User: The target is a type II toxin-antitoxin system RelE/ParE family toxin from Nocardiopsis.

Target sequence: MYKVDFDDVAKEQLRELPEHLRPPLAALMDLLELQPWSGAPYNRARPDANIRVHSLGEESQCSVIYLIVDHLELVEILRIIWVD

Starting antibody Fv, numbered sequentially along each chain: VH: EVQLQESGPSLVKPSQTLSLTCSVTGDSITSNAWSWIRKFPGNKLEYMGYISHRGYTYYHPSLKSRISITRDTSKNQYYLQLNSVTTEDTATYYCASGLLDVWGAGTTVTVSS VL: DIVLTQSPATLSVTPGDSVSLSCRASQSVSFHLHWYQQKSHESPRLLIKYVEFLVSGIPSRFSGSGSGTDFTLSINSVETEDFGMYFCQQSDDKSYTFGGGTKLEIK

Computed backbone of the complex, before any changes:
Amino acid sequence: MYKVDFDDVAKEQLRELPEHLRPPLAALMDLLELQPWSGAPYNRARPDANIRVHSLGEESQCSVIYLIVDHLELVEILRIIWVD
Amino acid sequence: EVQLQESGPSLVKPSQTLSLTCSVTGDSITSNAWSWIRKFPGNKLEYMGYISHRGYTYYHPSLKSRISITRDTSKNQYYLQLNSVTTEDTATYYCASGLLDVWGAGTTVTVSS
Amino acid sequence: DIVLTQSPATLSVTPGDSVSLSCRASQSVSFHLHWYQQKSHESPRLLIKYVEFLVSGIPSRFSGSGSGTDFTLSINSVETEDFGMYFCQQSDDKSYTFGGGTKLEIK
Repeated sequence: MYKVDFDDVAKEQLRELPEHLRPPLAALMDLLELQPWSGAPYNRARPDANIRVHSLGEESQCSVIYLIVDHLELVEILRIIWVD
Repeated sequence: EVQLQESGPSLVKPSQTLSLTCSVTGDSITSNAWSWIRKFPGNKLEYMGYISHRGYTYYHPSLKSRISITRDTSKNQYYLQLNSVTTEDTATYYCASGLLDVWGAGTTVTVSS
Repeated sequence: DIVLTQSPATLSVTPGDSVSLSCRASQSVSFHLHWYQQKSHESPRLLIKYVEFLVSGIPSRFSGSGSGTDFTLSINSVETEDFGMYFCQQSDDKSYTFGGGTKLEIK
């Protein structure tokens, strides 16, 4: 099972995250512990790359960009970006 | 805030075992992977290996016969042992988080008779 | 091991100049390339991870680019606090390797 952690920039973004996005983010963190490769590619030209994206919100208004570090069994959330 | 601090002897005789401790504060030792890196005279950095959050180890092949990385979760510490040292092992030794984003201050170890 | 070759070995500039530091890998490291600054008697400081992701607290005058084997660290308008050693590091293989460094010094 992977450990999910936040980059320091992502921690600052998390602090400002709208309340309605916090439950779906928490659910995503649980998913990433078990299925880190479930996200879409960050760059579609590199579909096998270990940098992935999940969309959150009913209109996909929030993107969570994260990295999979398989040999350390870590997931690092790099950026949380949203439009309100 | 995660902080790492190396401790151990500054002088070790050839053929002995170098033993270093990294004390971690601000995070649990089981929440991350942890690495050892050394910097030789002349500014060359060498990655030595890691211990994962699950306790699995990786060692650089050039050191594999001589190195051991272990941890003690009750003390929130992890350790480097390097056997059969020579003067070529003289370096500044750093502990660091597994993604190498947080480093200790480093400890200089001289191997000399 | 994957060899990282940094150039130039020394770069002498005046504050306010814009500079680029090069890192070339002996084989593709994809985007698993990171940049560190190290000043005398200090531990390395991570500046940029995964080619382009700036670490929190690092000024925006620092940026990174490249992929595969060729990577660049750029500093727009060098400030006096920027002088020191810069290292690239690859994590494409778990036997991480570091470049030999570029010294950025005042002209």

All structures and binding effects here are predictions from computer-built interfaces, not measurements.

Estimate whether heavy Arg54Val improves, impairs or maintains binding.

Reply: It likely impairs binding severely. Heavy Arg54, in CDR-H2, lies against target Glu73 and forms a salt bridge with it. With valine, the antibody cannot be placed reliably on the target. A short, neutral side chain cannot pair with that carboxylate, which probably explains the loss. The starting design stays.

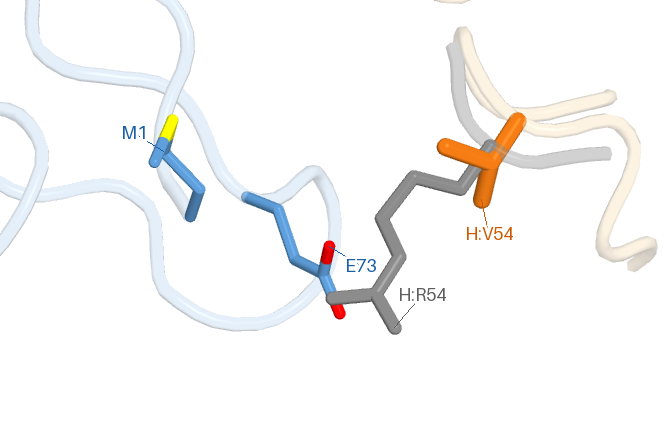
Heavy Arg54Val near target Met1 and Glu73, with the old side chain gray, the new one orange and target residues blue. Each close-up shows one of several predicted models, with close polar atoms joined by dashes; only those that persist from model to model count as bonds in the text.

User: Would heavy Arg54Phe together with light Phe31Asn/Phe53Val/Tyr96Met bind any differently from the starting design?

Reply: Yes, it is predicted to bind far more weakly, with no dependable docking. Besides removing the arginine, this step strips out aromatic rings. Light Phe31 covers target Asn50, Ile51 and Leu67; light Phe53 sits among target Tyr42, Ile51, Leu78 and Arg79; and light Tyr96 hydrogen-bonds to target His71. Any of these losses could contribute, and none is kept.

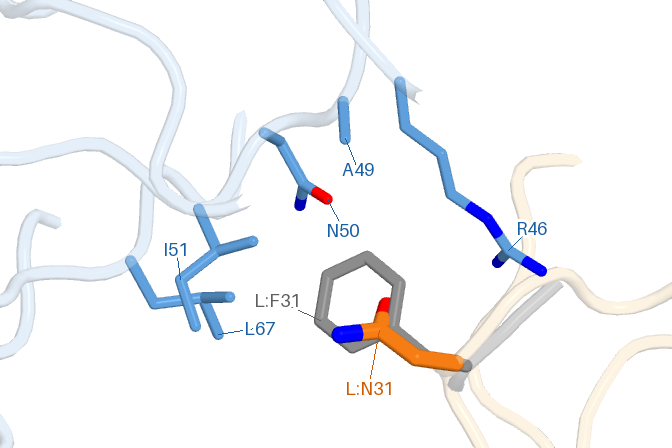
Light Phe31Asn near target Asn50, Ile51 and Leu67, with the variant laid onto the earlier pose.

User: True or false: light Phe53Pro/Ser56Lys would cost the antibody some binding.

Reply: True, binding is lost in the prediction, and the pose becomes uncertain. Both positions are in CDR-L2. Proline removes the ring from the largely hydrophobic patch around target Ile51 and Leu78, and restricts the backbone. Lysine replaces a serine that touches target Asp8 and hydrogen-bonds to target Glu12. Their effects cannot be separated, and both are dropped.

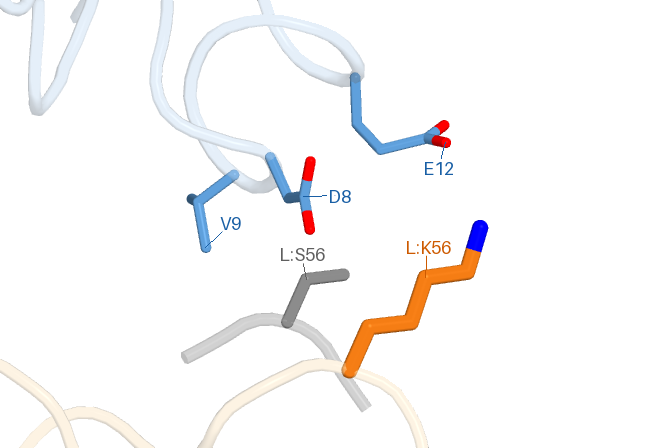
Light Ser56Lys beside target Asp8, Val9 and Glu12.

User: Is light Ser56Asp better, worse or the same as the best design so far?

Reply: Much worse, by prediction, and no trustworthy pose emerges. The serine faces a target helix carrying Asp8 and Glu12. Aspartate would exchange its hydrogen-bond donor for a negative charge beside those acids, so repulsion is a plausible cause. Serine stays.

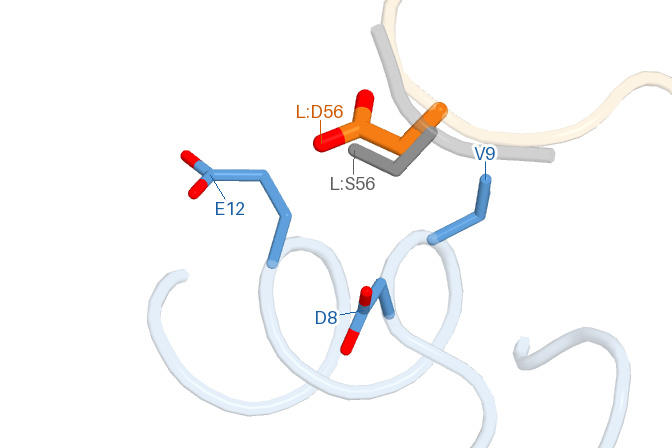
Light Ser56Asp beside target Asp8, Val9 and Glu12.

User: Does heavy His53Arg reduce affinity for the target?

Reply: No, it raises the predicted affinity. The CDR-H2 histidine rests against target Lys3 and Glu73 and hydrogen-bonds to the Glu73 backbone. Arginine keeps that bond and the Lys3 contact, though it no longer rests against Glu73. Elsewhere, heavy Leu99 gains contact with target Leu74, while heavy Tyr50 loses its hydrogen bond to the target His71 backbone. These exchanges do not clearly explain the gain, although positive charge may suit this acidic target. This becomes the best design so far.

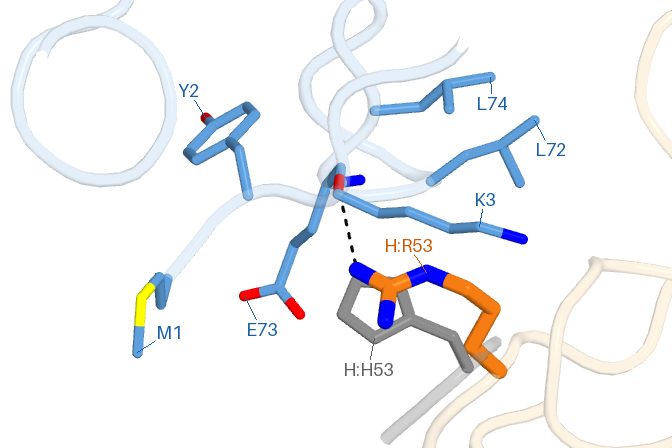
Heavy His53Arg among target Lys3, Leu72, Glu73 and Leu74.

User: Does light Ser30Asp/Val51Thr compromise binding relative to that design?

Reply: No, it is a predicted improvement. Light Ser30, in CDR-L1, only grazes Arg46 in a target loop, whereas aspartate forms a salt bridge with it. Light position 51 has no lasting target contact as either valine or threonine. The new charge pair is the likelier explanation, but the changes are not tested apart. Both carry forward.

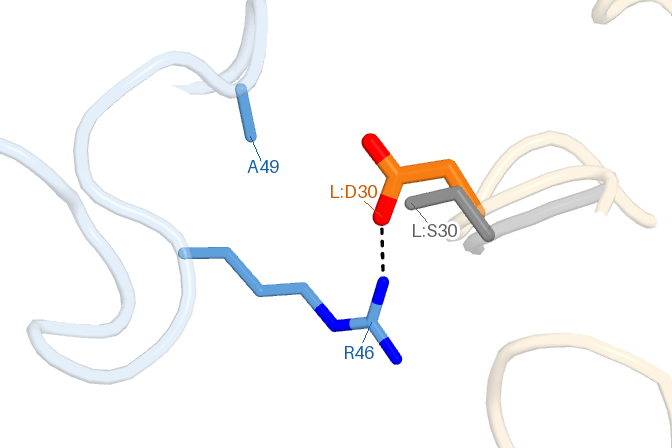
Light Ser30Asp near target Arg46 and Ala49.

User: Is heavy Tyr50Ser with light Glu52Ile likely to improve, impair or maintain binding?

Reply: It likely impairs binding greatly, leaving the binding position unresolved. Heavy Tyr50, in CDR-H2, lies against target His71 and Leu72, a surface that serine is probably too small to cover. Light Glu52 hydrogen-bonds to target Tyr42, which an isoleucine side chain cannot do. The cost may come from either change, and neither is kept.

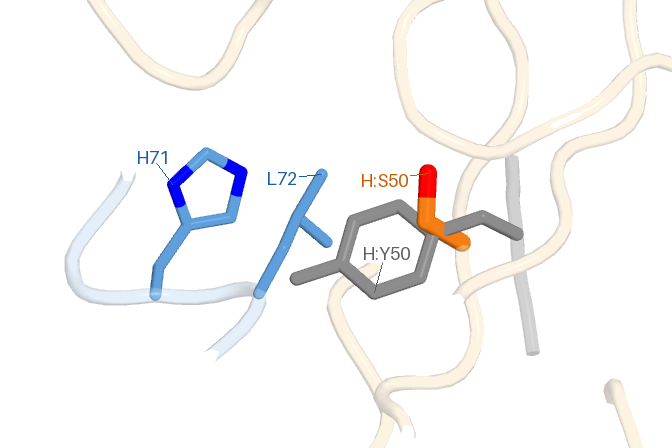
Heavy Tyr50Ser beside target His71 and Leu72.

User: Would light Lys94Arg make any difference to binding?

Reply: No, essentially none is predicted. In the best design so far, this CDR-L3 lysine only brushes target His71. Arginine keeps the positive charge and settles more fully against the histidine, but the closer contact apparently adds little. Lysine stays.

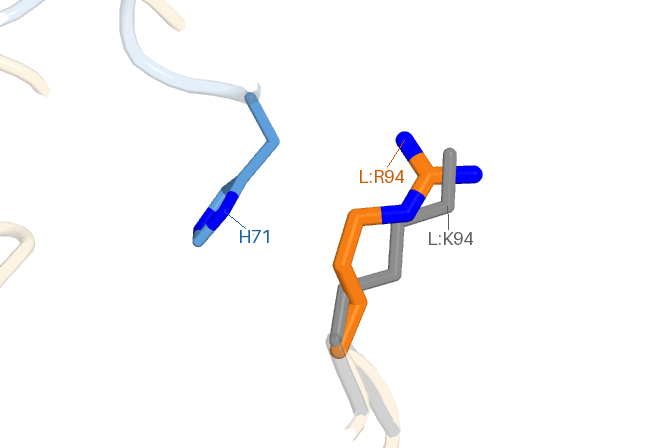
Light Lys94Arg beside target His71.

User: True or false: light Val55Ala would cost some binding.

Reply: False; it gains binding in the prediction. Valine and alanine at this CDR-L2 position both make only glancing contact with target Val9, so the contacts do not explain the result. A smaller side chain might let the loop settle more comfortably. Alanine joins the best design so far.

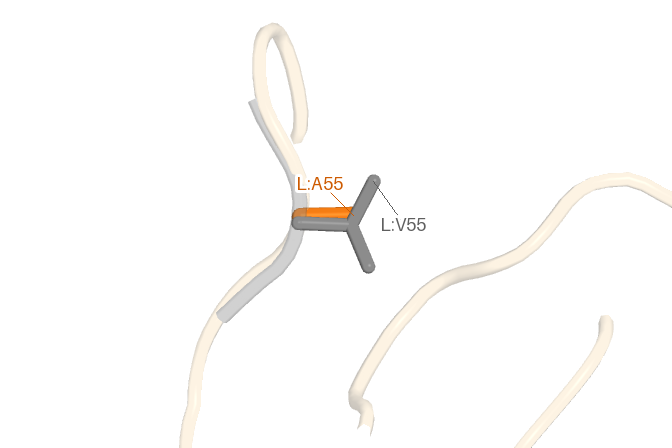
Light Val55Ala, with no target residue close enough to be drawn.

User: Is heavy Tyr50Arg/Arg53Ala better, worse or the same?

Reply: Far worse in the model, with no convincing placement on the target. The ring against target His71 and Leu72 gives way to a flexible, charged side chain. Meanwhile, alanine removes the long side chain that touches target Lys3 from a residue that also bonds to the target Glu73 backbone. Either could undermine CDR-H2 binding, and both are discarded.

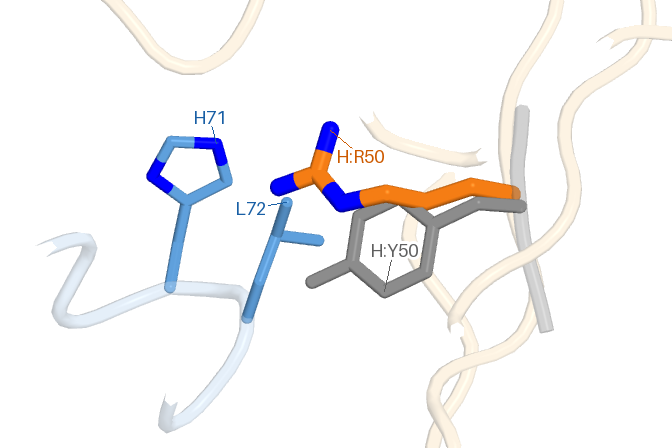
Heavy Tyr50Arg beside target His71 and Leu72.

User: Does heavy Leu99Tyr reduce affinity?

Reply: Yes, it sharply reduces predicted affinity. Heavy Leu99, in CDR-H3, nestles against target Val69 and Leu74. Tyrosine keeps those contacts and also reaches target Leu72, so lost contact is not the explanation. Its larger ring and polar hydroxyl may fit this hydrophobic spot poorly. Leucine stays.

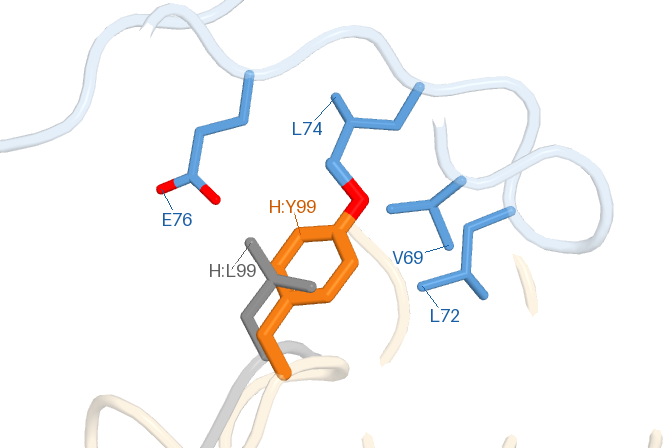
Heavy Leu99Tyr among target Val69, Leu72, Leu74 and Glu76.

User: Does heavy Tyr56Ser with light Val29Ile/Glu52Asp/Ser56Gln compromise binding?

Reply: No, the model shows an improvement. Light Gln56 gives up serine's hydrogen bond to target Glu12 but lies along target Asp8, Val9 and Glu12, without adding charge. Light Asp52 loses glutamate's hydrogen bond to target Tyr42, while light Lys49 gains close contact with target Asp7. Heavy 56 and light 29 have no persistent target contact before or after. Broader coverage of the helix may help, but no single change can take the credit. All four carry forward.

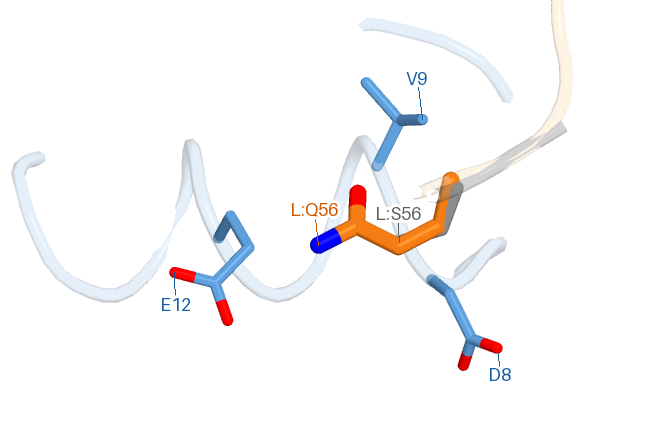
Light Ser56Gln beside target Asp8, Val9 and Glu12.

User: Estimate whether heavy Tyr50Thr with light His32Leu improves, impairs or maintains binding.

Reply: It likely impairs binding. Heavy Thr50 still touches target Leu72 but loses target His71. Light Leu32, in CDR-L1, trades histidine's hydrogen bond to target Asn50 for contact with target Ile51 and Leu67.

The antibody also shifts. Heavy Ser52 meets target Leu72, both it and heavy Ser56 hydrogen-bond to target Glu73, and heavy Asp101 leaves the like-charged target Glu76. However, light Phe31 loses target Leu67, and light Lys49 loses its salt bridge to target Glu76. The gains apparently do not cover the losses, and neither change is kept.

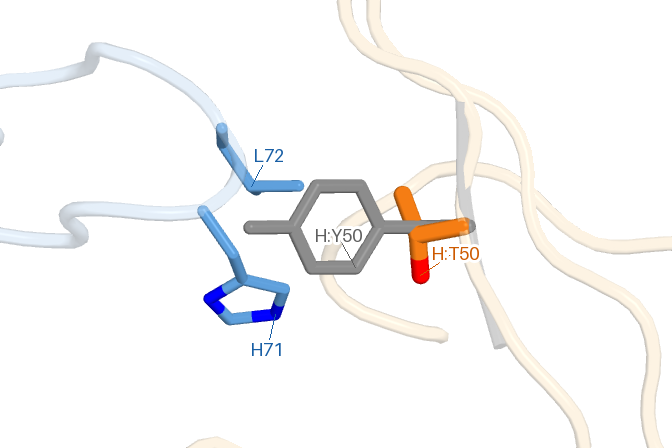
Heavy Tyr50Thr near target His71 and Leu72, with the old binder laid onto the new pose.

User: Would heavy Leu99Asn bind any differently from the best design so far?

Reply: Yes, more weakly, according to the prediction. Leucine's snug contact with target Val69 and Leu74 gives way to faint touches on target Leu72, Leu74 and Glu76. Heavy Ala33 also loses target Leu72, and light Lys49 sits less closely against target Asp7. Taken with the tyrosine result, this suggests the site prefers a medium-sized, nonpolar side chain. Leucine remains.

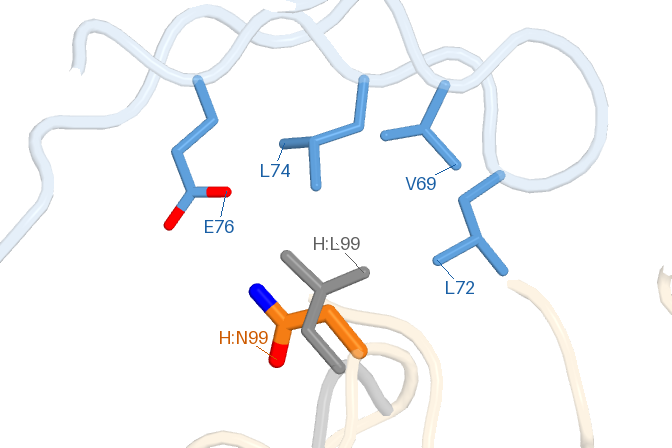
Heavy Leu99Asn among target Val69, Leu72, Leu74 and Glu76.

User: True or false: heavy Arg53Glu would cost some binding.

Reply: True, a great deal of predicted binding is lost. Glutamate forms a salt bridge with target Lys3, but arginine's hydrogen bond to the target Glu73 backbone disappears. Histidine makes that bond too, so a donor may matter more here than pairing with the lysine. A negative charge near target Glu73 could add to the cost. Arginine stays.

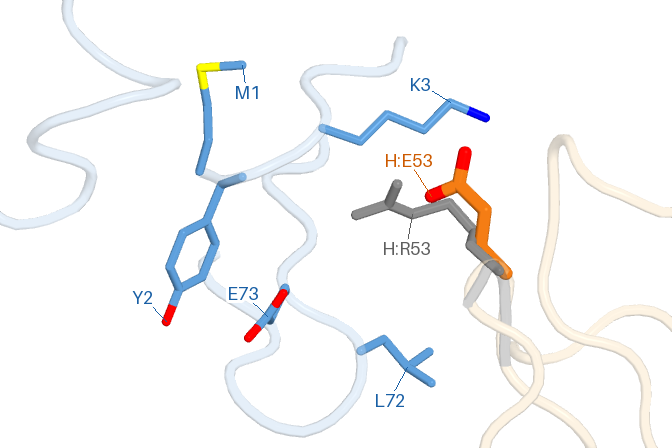
Heavy Arg53Glu near target Lys3, Leu72 and Glu73.

User: Which design is best overall, and what does this target want from a binder?

Reply: The best carries heavy His53Arg/Tyr56Ser and light Val29Ile/Ser30Asp/Val51Thr/Glu52Asp/Val55Ala/Ser56Gln. It is predicted to bind far better than the starting design, with a confidently modelled interface.

Final sequence: VH: EVQLQESGPSLVKPSQTLSLTCSVTGDSITSNAWSWIRKFPGNKLEYMGYISRRGSTYYHPSLKSRISITRDTSKNQYYLQLNSVTTEDTATYYCASGLLDVWGAGTTVTVSS VL: DIVLTQSPATLSVTPGDSVSLSCRASQSIDFHLHWYQQKSHESPRLLIKYTDFLAQGIPSRFSGSGSGTDFTLSINSVETEDFGMYFCQQSDDKSYTFGGGTKLEIK

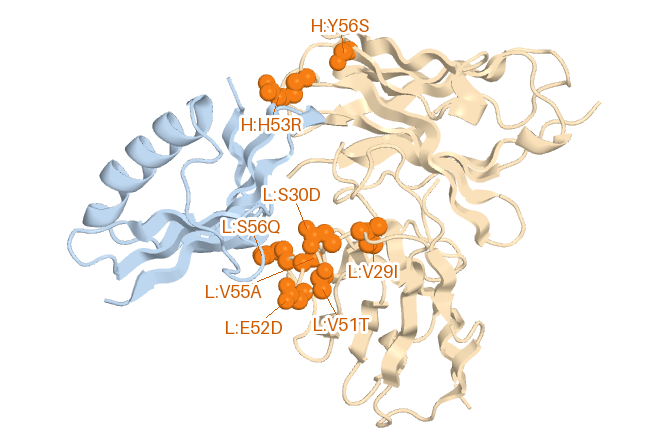
The whole final complex, with the target pale blue, the binder pale orange and side chains that differ from the start shown as orange spheres.

On the heavy chain, the predictions favor Arg54 for its salt bridge to target Glu73, Arg53 as a donor to that residue's backbone, and leucine at 99 against target Val69 and Leu74. They also favor keeping aromatic rings at heavy 50 over target His71 and Leu72, light 31 over target Ile51 and Leu67, and light 53 among target Tyr42, Ile51, Leu78 and Arg79. Those rings are only replaced alongside other changes, so their individual importance is less certain.

Elsewhere on the light chain, the favored design has alanine at 55, an acid at 30 facing target Arg46, and a neutral polar residue at 56 beside target Asp8 and Glu12, the last two adopted with other changes. It retains light His32 bonded to target Asn50, and framework Lys49 paired with target Asp7 and Glu76.

The predictions argue against acids at heavy 53 or light 56, removing the arginine at heavy 54, and bulky or polar replacements at heavy 99. An added contact, even a salt bridge, is not enough if it fits its surroundings poorly or displaces a more useful one.